# Substitutions in an antibody Fv against a RidA family protein

The target is a RidA family protein: MIERIDPPAPGGPPYSGVVVAGPLVFVAGQVGSDPRTGAVPSGVKAQTQVVLSNIEAKLKKAGCGLKDVVKSTVFLADIRGFEEMNEVYRAAFAPHFPARSTIEARLARPEFLVEIEVIAYRPEGPGRT

The starting Fv is: VH: QVQLVQSGAEVKKPGSSVKVSCKASGYTFTYDAISWVRQAPGQGLEYLGIIVDTLGFTNYNEKFKGRVTITADKSTSTAYMELSSLRSEDTAVYYCARLNILGYLGGEDGEVWGQGTMVTVSS VL: DVVMTQSPLSLPVTLGQPASISCRSSQSLYDFNGDTALYWFQQRPGQSPRRLIYEASYRDSGVPDRFSGSGSGTDFTLKISRVEAEDVGVYYCMQTLQRPRTFGQGTKLEIK

Predicted structure:
Amino acid sequence: MIERIDPPAPGGPPYSGVVVAGPLVFVAGQVGSDPRTGAVPSGVKAQTQVVLSNIEAKLKKAGCGLKDVVKSTVFLADIRGFEEMNEVYRAAFAPHFPARSTIEARLARPEFLVEIEVIAYRPEGPGRT
Amino acid sequence: QVQLVQSGAEVKKPGSSVKVSCKASGYTFTYDAISWVRQAPGQGLEYLGIIVDTLGFTNYNEKFKGRVTITADKSTSTAYMELSSLRSEDTAVYYCARLNILGYLGGEDGEVWGQGTMVTVSS
Amino acid sequence: DVVMTQSPLSLPVTLGQPASISCRSSQSLYDFNGDTALYWFQQRPGQSPRRLIYEASYRDSGVPDRFSGSGSGTDFTLKISRVEAEDVGVYYCMQTLQRPRTFGQGTKLEIK
């Protein structure tokens, strides 16, 4: 069973924010833009905090949370920001760290310093079939 | 329960300044976005600005051309909005509103509004 | 600034009947994270505003399920399936995608 949460309307962006496939929850890459404030804060550390908040909000729509993340992929605009990203990342996922890849990549806009996508595990409950 | 308590009503003369306080109670003031909105008598809502102190972020509605200053004091869990060079058009109820933006680090969810502060500007 | 246009501006409704409020933005409210930066607020007479709907369609905690939001891009709707006496007040949409945040003009809901 595949469920797409908040799928885009025709003519909208060509991706879903969250896709649930059986017990697996896929969250689209999140950037450090906070829709509630309209802000992209300065610096890798502040942007990582916003990214993780956005991820948590998306996971909540699928009935799970950061503790349920089993895989993350971190994209840094500049790999020299690794330790600042890692400080925030550690606080968010401790004590249950997901498997992780971290790479340097040019992001969609120059003001974005970090992007993170995740996969979470949410077991199907009794009576779902 | 999270509450926001604003300072009392003020009557001001044109050209002066007003500083409205917004104190959080019932929780630790940590990862909040504090926004300020006003409502002139019989009118709709108008956005003034926002502060997210923990992220070092502030933003103001440019219509006020630097007359608005928003600050926060984490040690007292209080946010402030100062509006300078007051005009009669600034007569309004001023609201603060709070949203926890980093919920994964703790704190209570939801958006909470203060009771409003009436500011009357008259000569 | 992004202009938010509500209709109707005045909405008399018979108790128990449905109500529908439209909000149109001057530009798309999709963000880079796949969210829609559109919010609905209720202001009862003499009270502070209260958020009802976030991200176009999600009810805030404690909001009755007779309230629903829908729409995407530039066109959004708030519906009340069965109006109750406590629903009297002014309803606002707001966008947060572009700075500054902007509100619609408000829709005054009254029981006739």

Binder residues are marked heavy or light, and numbering is sequential along each chain. Every gain, loss or tie described here, like every structure, is computed rather than measured.

In the starting model, both chains meet the target loop around Pro35, Arg36 and Thr37. Heavy CDR3 also lies against the target helix carrying Gln49, Ser53 and Glu56, while the light chain reaches target Tyr15, Lys58 and Lys61.

## Trial 1: isoleucine in place of heavy Val52

Isoleucine at heavy 52 is predicted to be advantageous and joins the running best. Valine only grazes target Thr37, whereas isoleucine rests against it, so the extra carbon may close a small gap. Heavy Leu55 also gains contact with target Pro41.

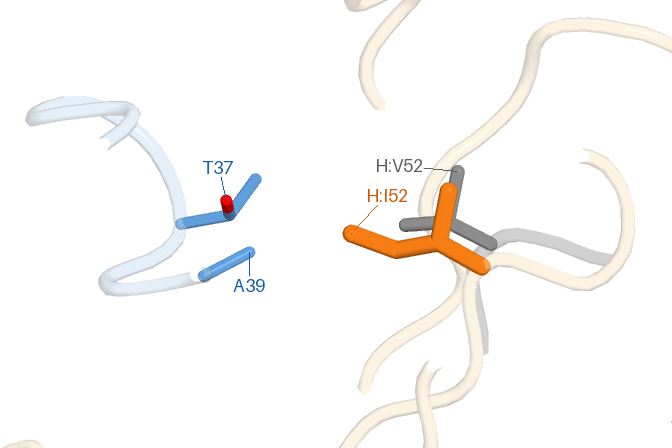
Isoleucine (new, orange) in place of heavy Val52 (old, gray), with target Thr37 and Ala39 in blue. Throughout, dashed lines are the polar contacts of just the one model drawn; the description keeps to bonds found in a majority of the models.

## Trial 2: asparagine in place of heavy Tyr104, tryptophan in place of light Phe32, valine in place of light Gly34

This combination is predicted to be very damaging. Beforehand, heavy Tyr104 covers a patch including target Leu52, Leu66 and Ala92, light Phe32 meets target Arg109 and Phe112, and light Gly34 brushes target Tyr15. The variant cannot be placed reliably, so its contacts are unknown and no single substitution can be blamed.

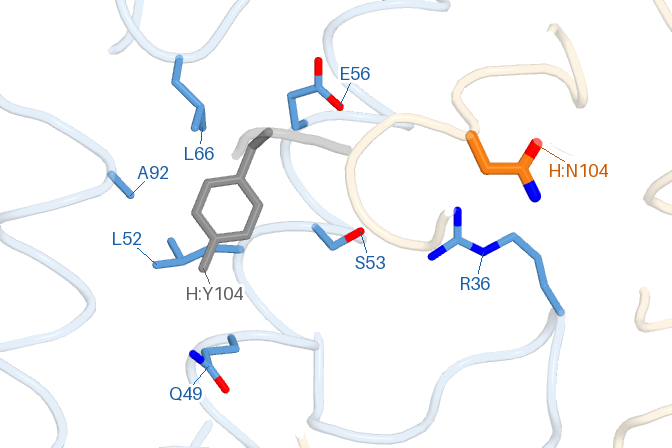
Asparagine in place of heavy Tyr104, overlaid on the earlier pose, with target Leu52, Glu56, Leu66 and Ala92.

## Trial 3: tyrosine in place of light Asp35, histidine in place of light Tyr58, asparagine in place of light Arg99

Together these rank far worse. Light Tyr35 reaches target Asn54 and Ala57 but gives up aspartate's salt bridges to target Lys58 and Lys61. Light His58 loses the hydrogen bond to target Asp6, and light 99, already peripheral, keeps no stable contact. Lost polar pairing or added bulk could be responsible.

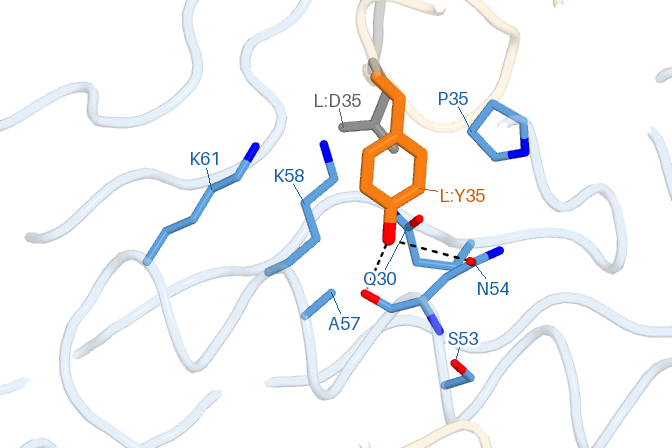
Tyrosine in place of light Asp35, with target Pro35, Asn54, Lys58 and Lys61.

## Trial 4: arginine in place of heavy Tyr104

With arginine here, the Fv is predicted to bind worse. Tyrosine's broad contact gives way to a faint touch on target Ser53 and Ala57. The patch formed by target Leu52, Leu66 and Ala92 probably suits an aromatic ring better than a flexible, charged side chain, despite target Glu56 nearby.

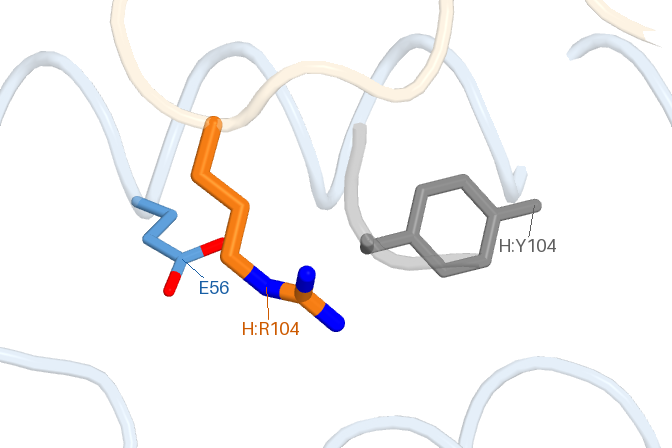
Arginine in place of heavy Tyr104, with target Glu56 and the old binder overlaid on the new pose.

## Trial 5: phenylalanine in place of heavy Leu102

Phenylalanine is predicted to be tolerated, ranking about the same, so leucine stays. The ring keeps contact with target Gln49 and adds Ser53, but heavy Ile101 loses its backbone hydrogen bond to target Arg36. These changes may cancel.

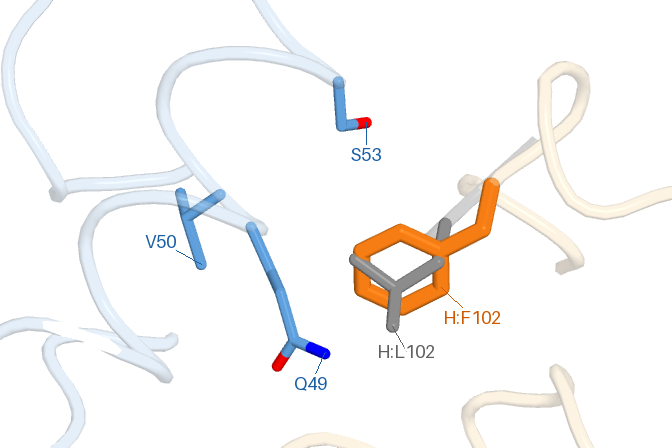
Phenylalanine in place of heavy Leu102, with target Gln49, Val50 and Ser53.

## Trial 6: tyrosine in place of light Asp31

This substitution is predicted to be very harmful. Light Asp31 makes a backbone hydrogen bond to target Tyr15, while tyrosine instead bonds to target Ser33 and leans on Pro35. Light Tyr30 and Asn33 lose hydrogen bonds to target Ala9 and Gln30, respectively, suggesting that the large ring unsettles light CDR1.

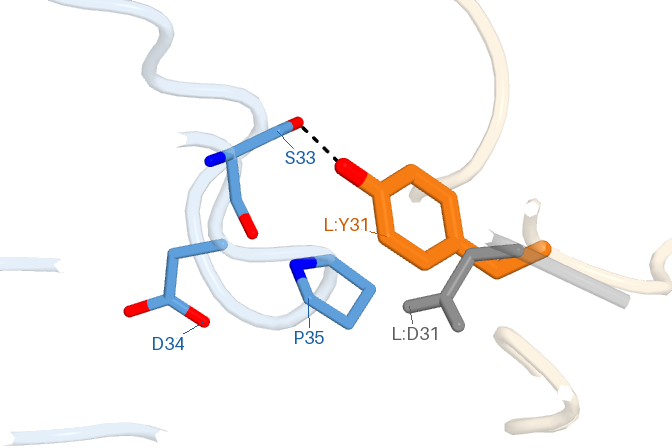
Tyrosine in place of light Asp31, with target Ser33, Asp34 and Pro35.

## Trial 7: valine in place of light Ala37

Valine ranks better and is carried forward. Alanine scarcely reaches target Pro35, but valine sits against its ring, a plausible nonpolar match. Heavy Gly103 also gains a backbone hydrogen bond to target Ser53, although heavy Ile52 loses its contact with target Thr37.

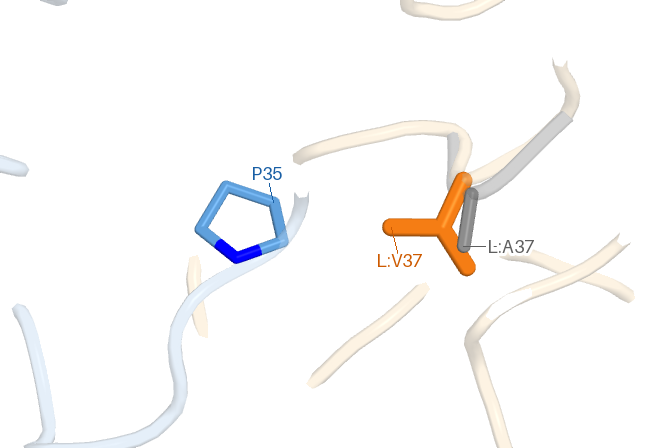
Valine in place of light Ala37, with target Pro35.

## Trial 8: arginine in place of heavy Ile101, tyrosine in place of heavy Leu102, arginine in place of heavy Tyr104

The combined variant is predicted to bind worse. The pose shifts, and heavy 101 loses its backbone hydrogen bonds to target Arg36 and Ser53. Heavy Tyr102 bonds to target Glu56, while heavy Arg104 leaves the nonpolar patch for target Pro35 and Asn54. This echoes trial 4, though any of the substitutions may contribute.

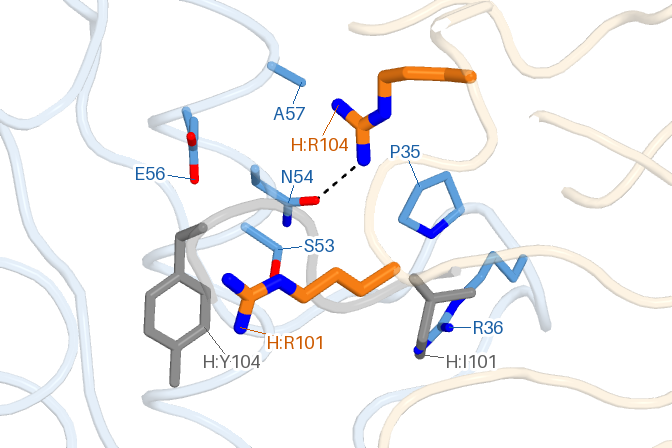
Arginines in place of heavy Tyr104 and Ile101, with target Pro35, Arg36, Ser53 and Asn54 and the old binder overlaid on the new pose.

## Trial 9: threonine in place of heavy Leu99, asparagine in place of light Asp35, leucine in place of light Arg99

This set is predicted to be helpful and becomes the running best. Heavy Thr99 keeps leucine's contact with target Arg36. Light Asn35 stays against target Pro35, exchanging the salt bridges for a hydrogen bond to target Lys58. Light Leu99 lies against target Gly38, whose backbone arginine had hydrogen-bonded.

The credit cannot be divided, but those salt bridges appear dispensable here, so their loss alone may not explain trial 3.

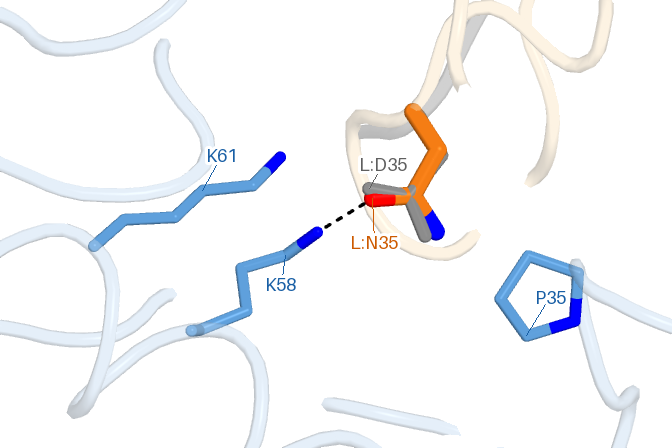
Asparagine in place of light Asp35, with target Pro35, Lys58 and Lys61.

## Trial 10: glutamine in place of light Leu99

Glutamine is predicted to be harmless but no improvement, and leucine remains. A hydrogen bond to the backbone of target Thr37 replaces the contact with target Gly38, apparently an even trade.

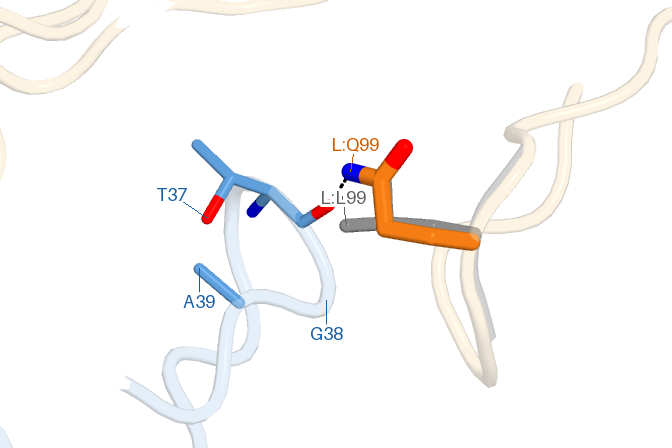
Glutamine in place of light Leu99, with target Thr37, Gly38 and Ala39.

## Trial 11: tryptophan in place of heavy Phe57

Tryptophan ranks about level with the running best and is not kept. Either ring covers target Ala39, Val40 and Pro41, so phenylalanine seems large enough for this surface.

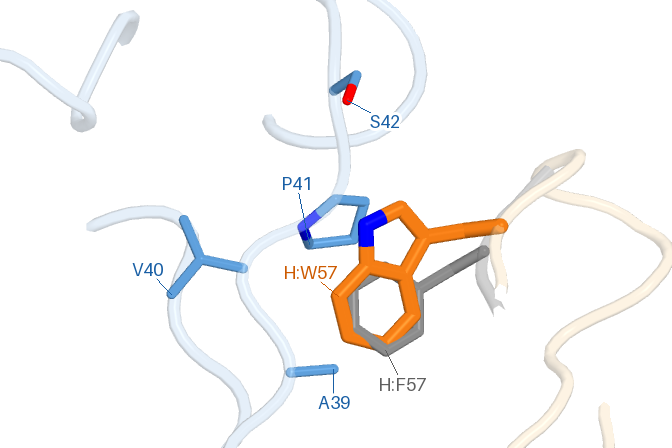
Tryptophan in place of heavy Phe57, with target Ala39, Val40 and Pro41.

## Trial 12: arginine in place of light Asp31

The arginine variant is predicted to bind far worse. Aspartate now only skims target Tyr15 and Pro35, whereas arginine bonds to target Ser33 and presses against Pro35. However, light Asn33 loses hydrogen bonds to the backbone of target Val31 and Ser33. As with tyrosine, a larger residue seems to gain contacts at its neighbours' expense, and losing the negative charge may also matter.

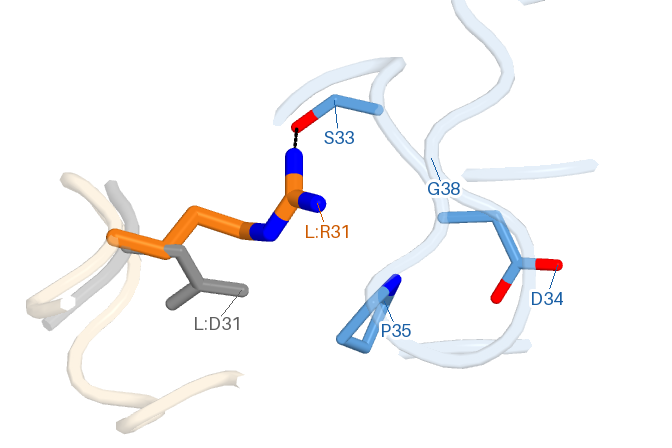
Arginine in place of light Asp31, with target Ser33, Asp34 and Pro35.

## Trial 13: glycine in place of heavy Asn100

The predicted effect of glycine is neutral, so asparagine stays. Both make only glancing contact with target Arg36. Heavy Tyr31 picks up target Gln49 as heavy Leu55 releases it, perhaps redistributing contacts without net benefit.

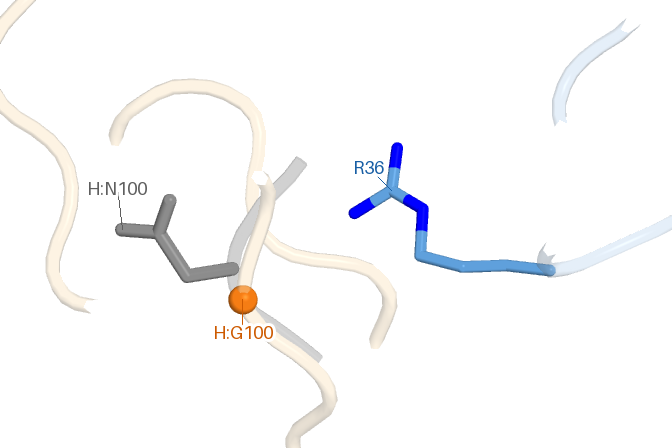
Glycine in place of heavy Asn100, with target Arg36.

## Trial 14: proline in place of heavy Gly103

Proline is predicted to be advantageous and is kept. Glycine sits at the fringe of target Ser53 and Glu56, while proline settles against target Arg36. That contact, and possibly a stiffer loop, may outweigh the loss of the backbone hydrogen bond between heavy Ile101 and target Arg36.

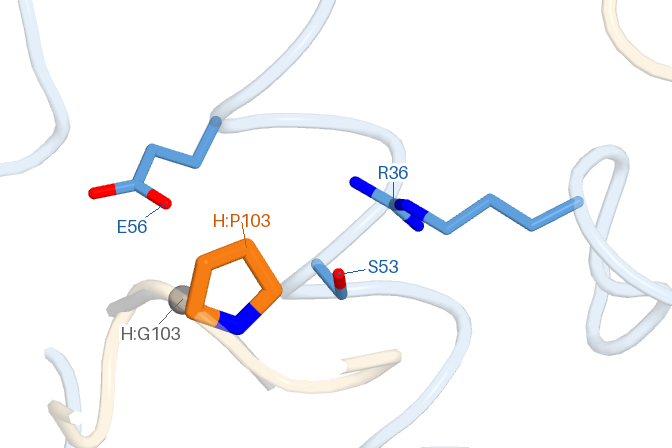
Proline in place of heavy Gly103, with target Arg36, Ser53 and Glu56.

## The resulting design

The overall best comes from trial 14 and carries heavy Ile52, Thr99 and Pro103 with light Asn35, Val37 and Leu99. It ranks far better than the start, and its interface is confidently predicted.

Its sequence is: VH: QVQLVQSGAEVKKPGSSVKVSCKASGYTFTYDAISWVRQAPGQGLEYLGIIIDTLGFTNYNEKFKGRVTITADKSTSTAYMELSSLRSEDTAVYYCARTNILPYLGGEDGEVWGQGTMVTVSS VL: DVVMTQSPLSLPVTLGQPASISCRSSQSLYDFNGNTVLYWFQQRPGQSPRRLIYEASYRDSGVPDRFSGSGSGTDFTLKISRVEAEDVGVYYCMQTLQLPRTFGQGTKLEIK

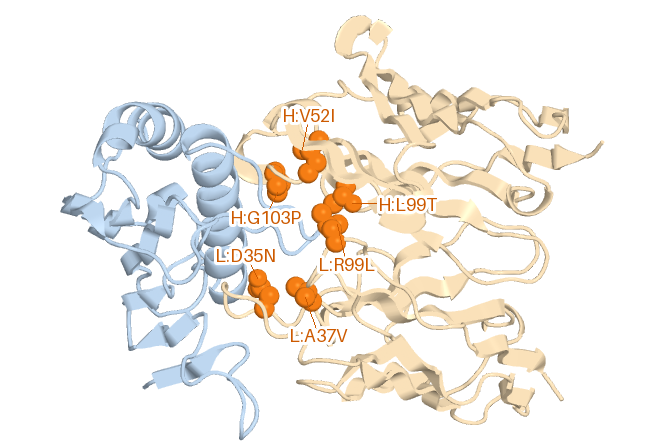
The final complex, with the target pale blue, the binder pale orange and the substituted side chains as orange spheres.

## What this target wants

The predictions favor compact, nonpolar side chains against the target loop from Pro35 to Thr37: valine at light 37, proline at heavy 103 and isoleucine at heavy 52, although the isoleucine's contact does not persist. They also favor keeping aromatic heavy Tyr104 over target Leu52, Leu66 and Ala92.

Light 30 to 35 supplies a modelled hydrogen-bond network, much of it through backbone atoms. Aspartate is preferred at light 31, while light 35 accommodates aspartate or asparagine. There is latitude for a larger ring at heavy 57, phenylalanine at heavy 102, glycine at heavy 100 and glutamine at light 99, without predicted gain.

The predictions argue against arginine at heavy 104 and bulky residues at light 31, where new contacts come with lost hydrogen bonds along the surrounding loop.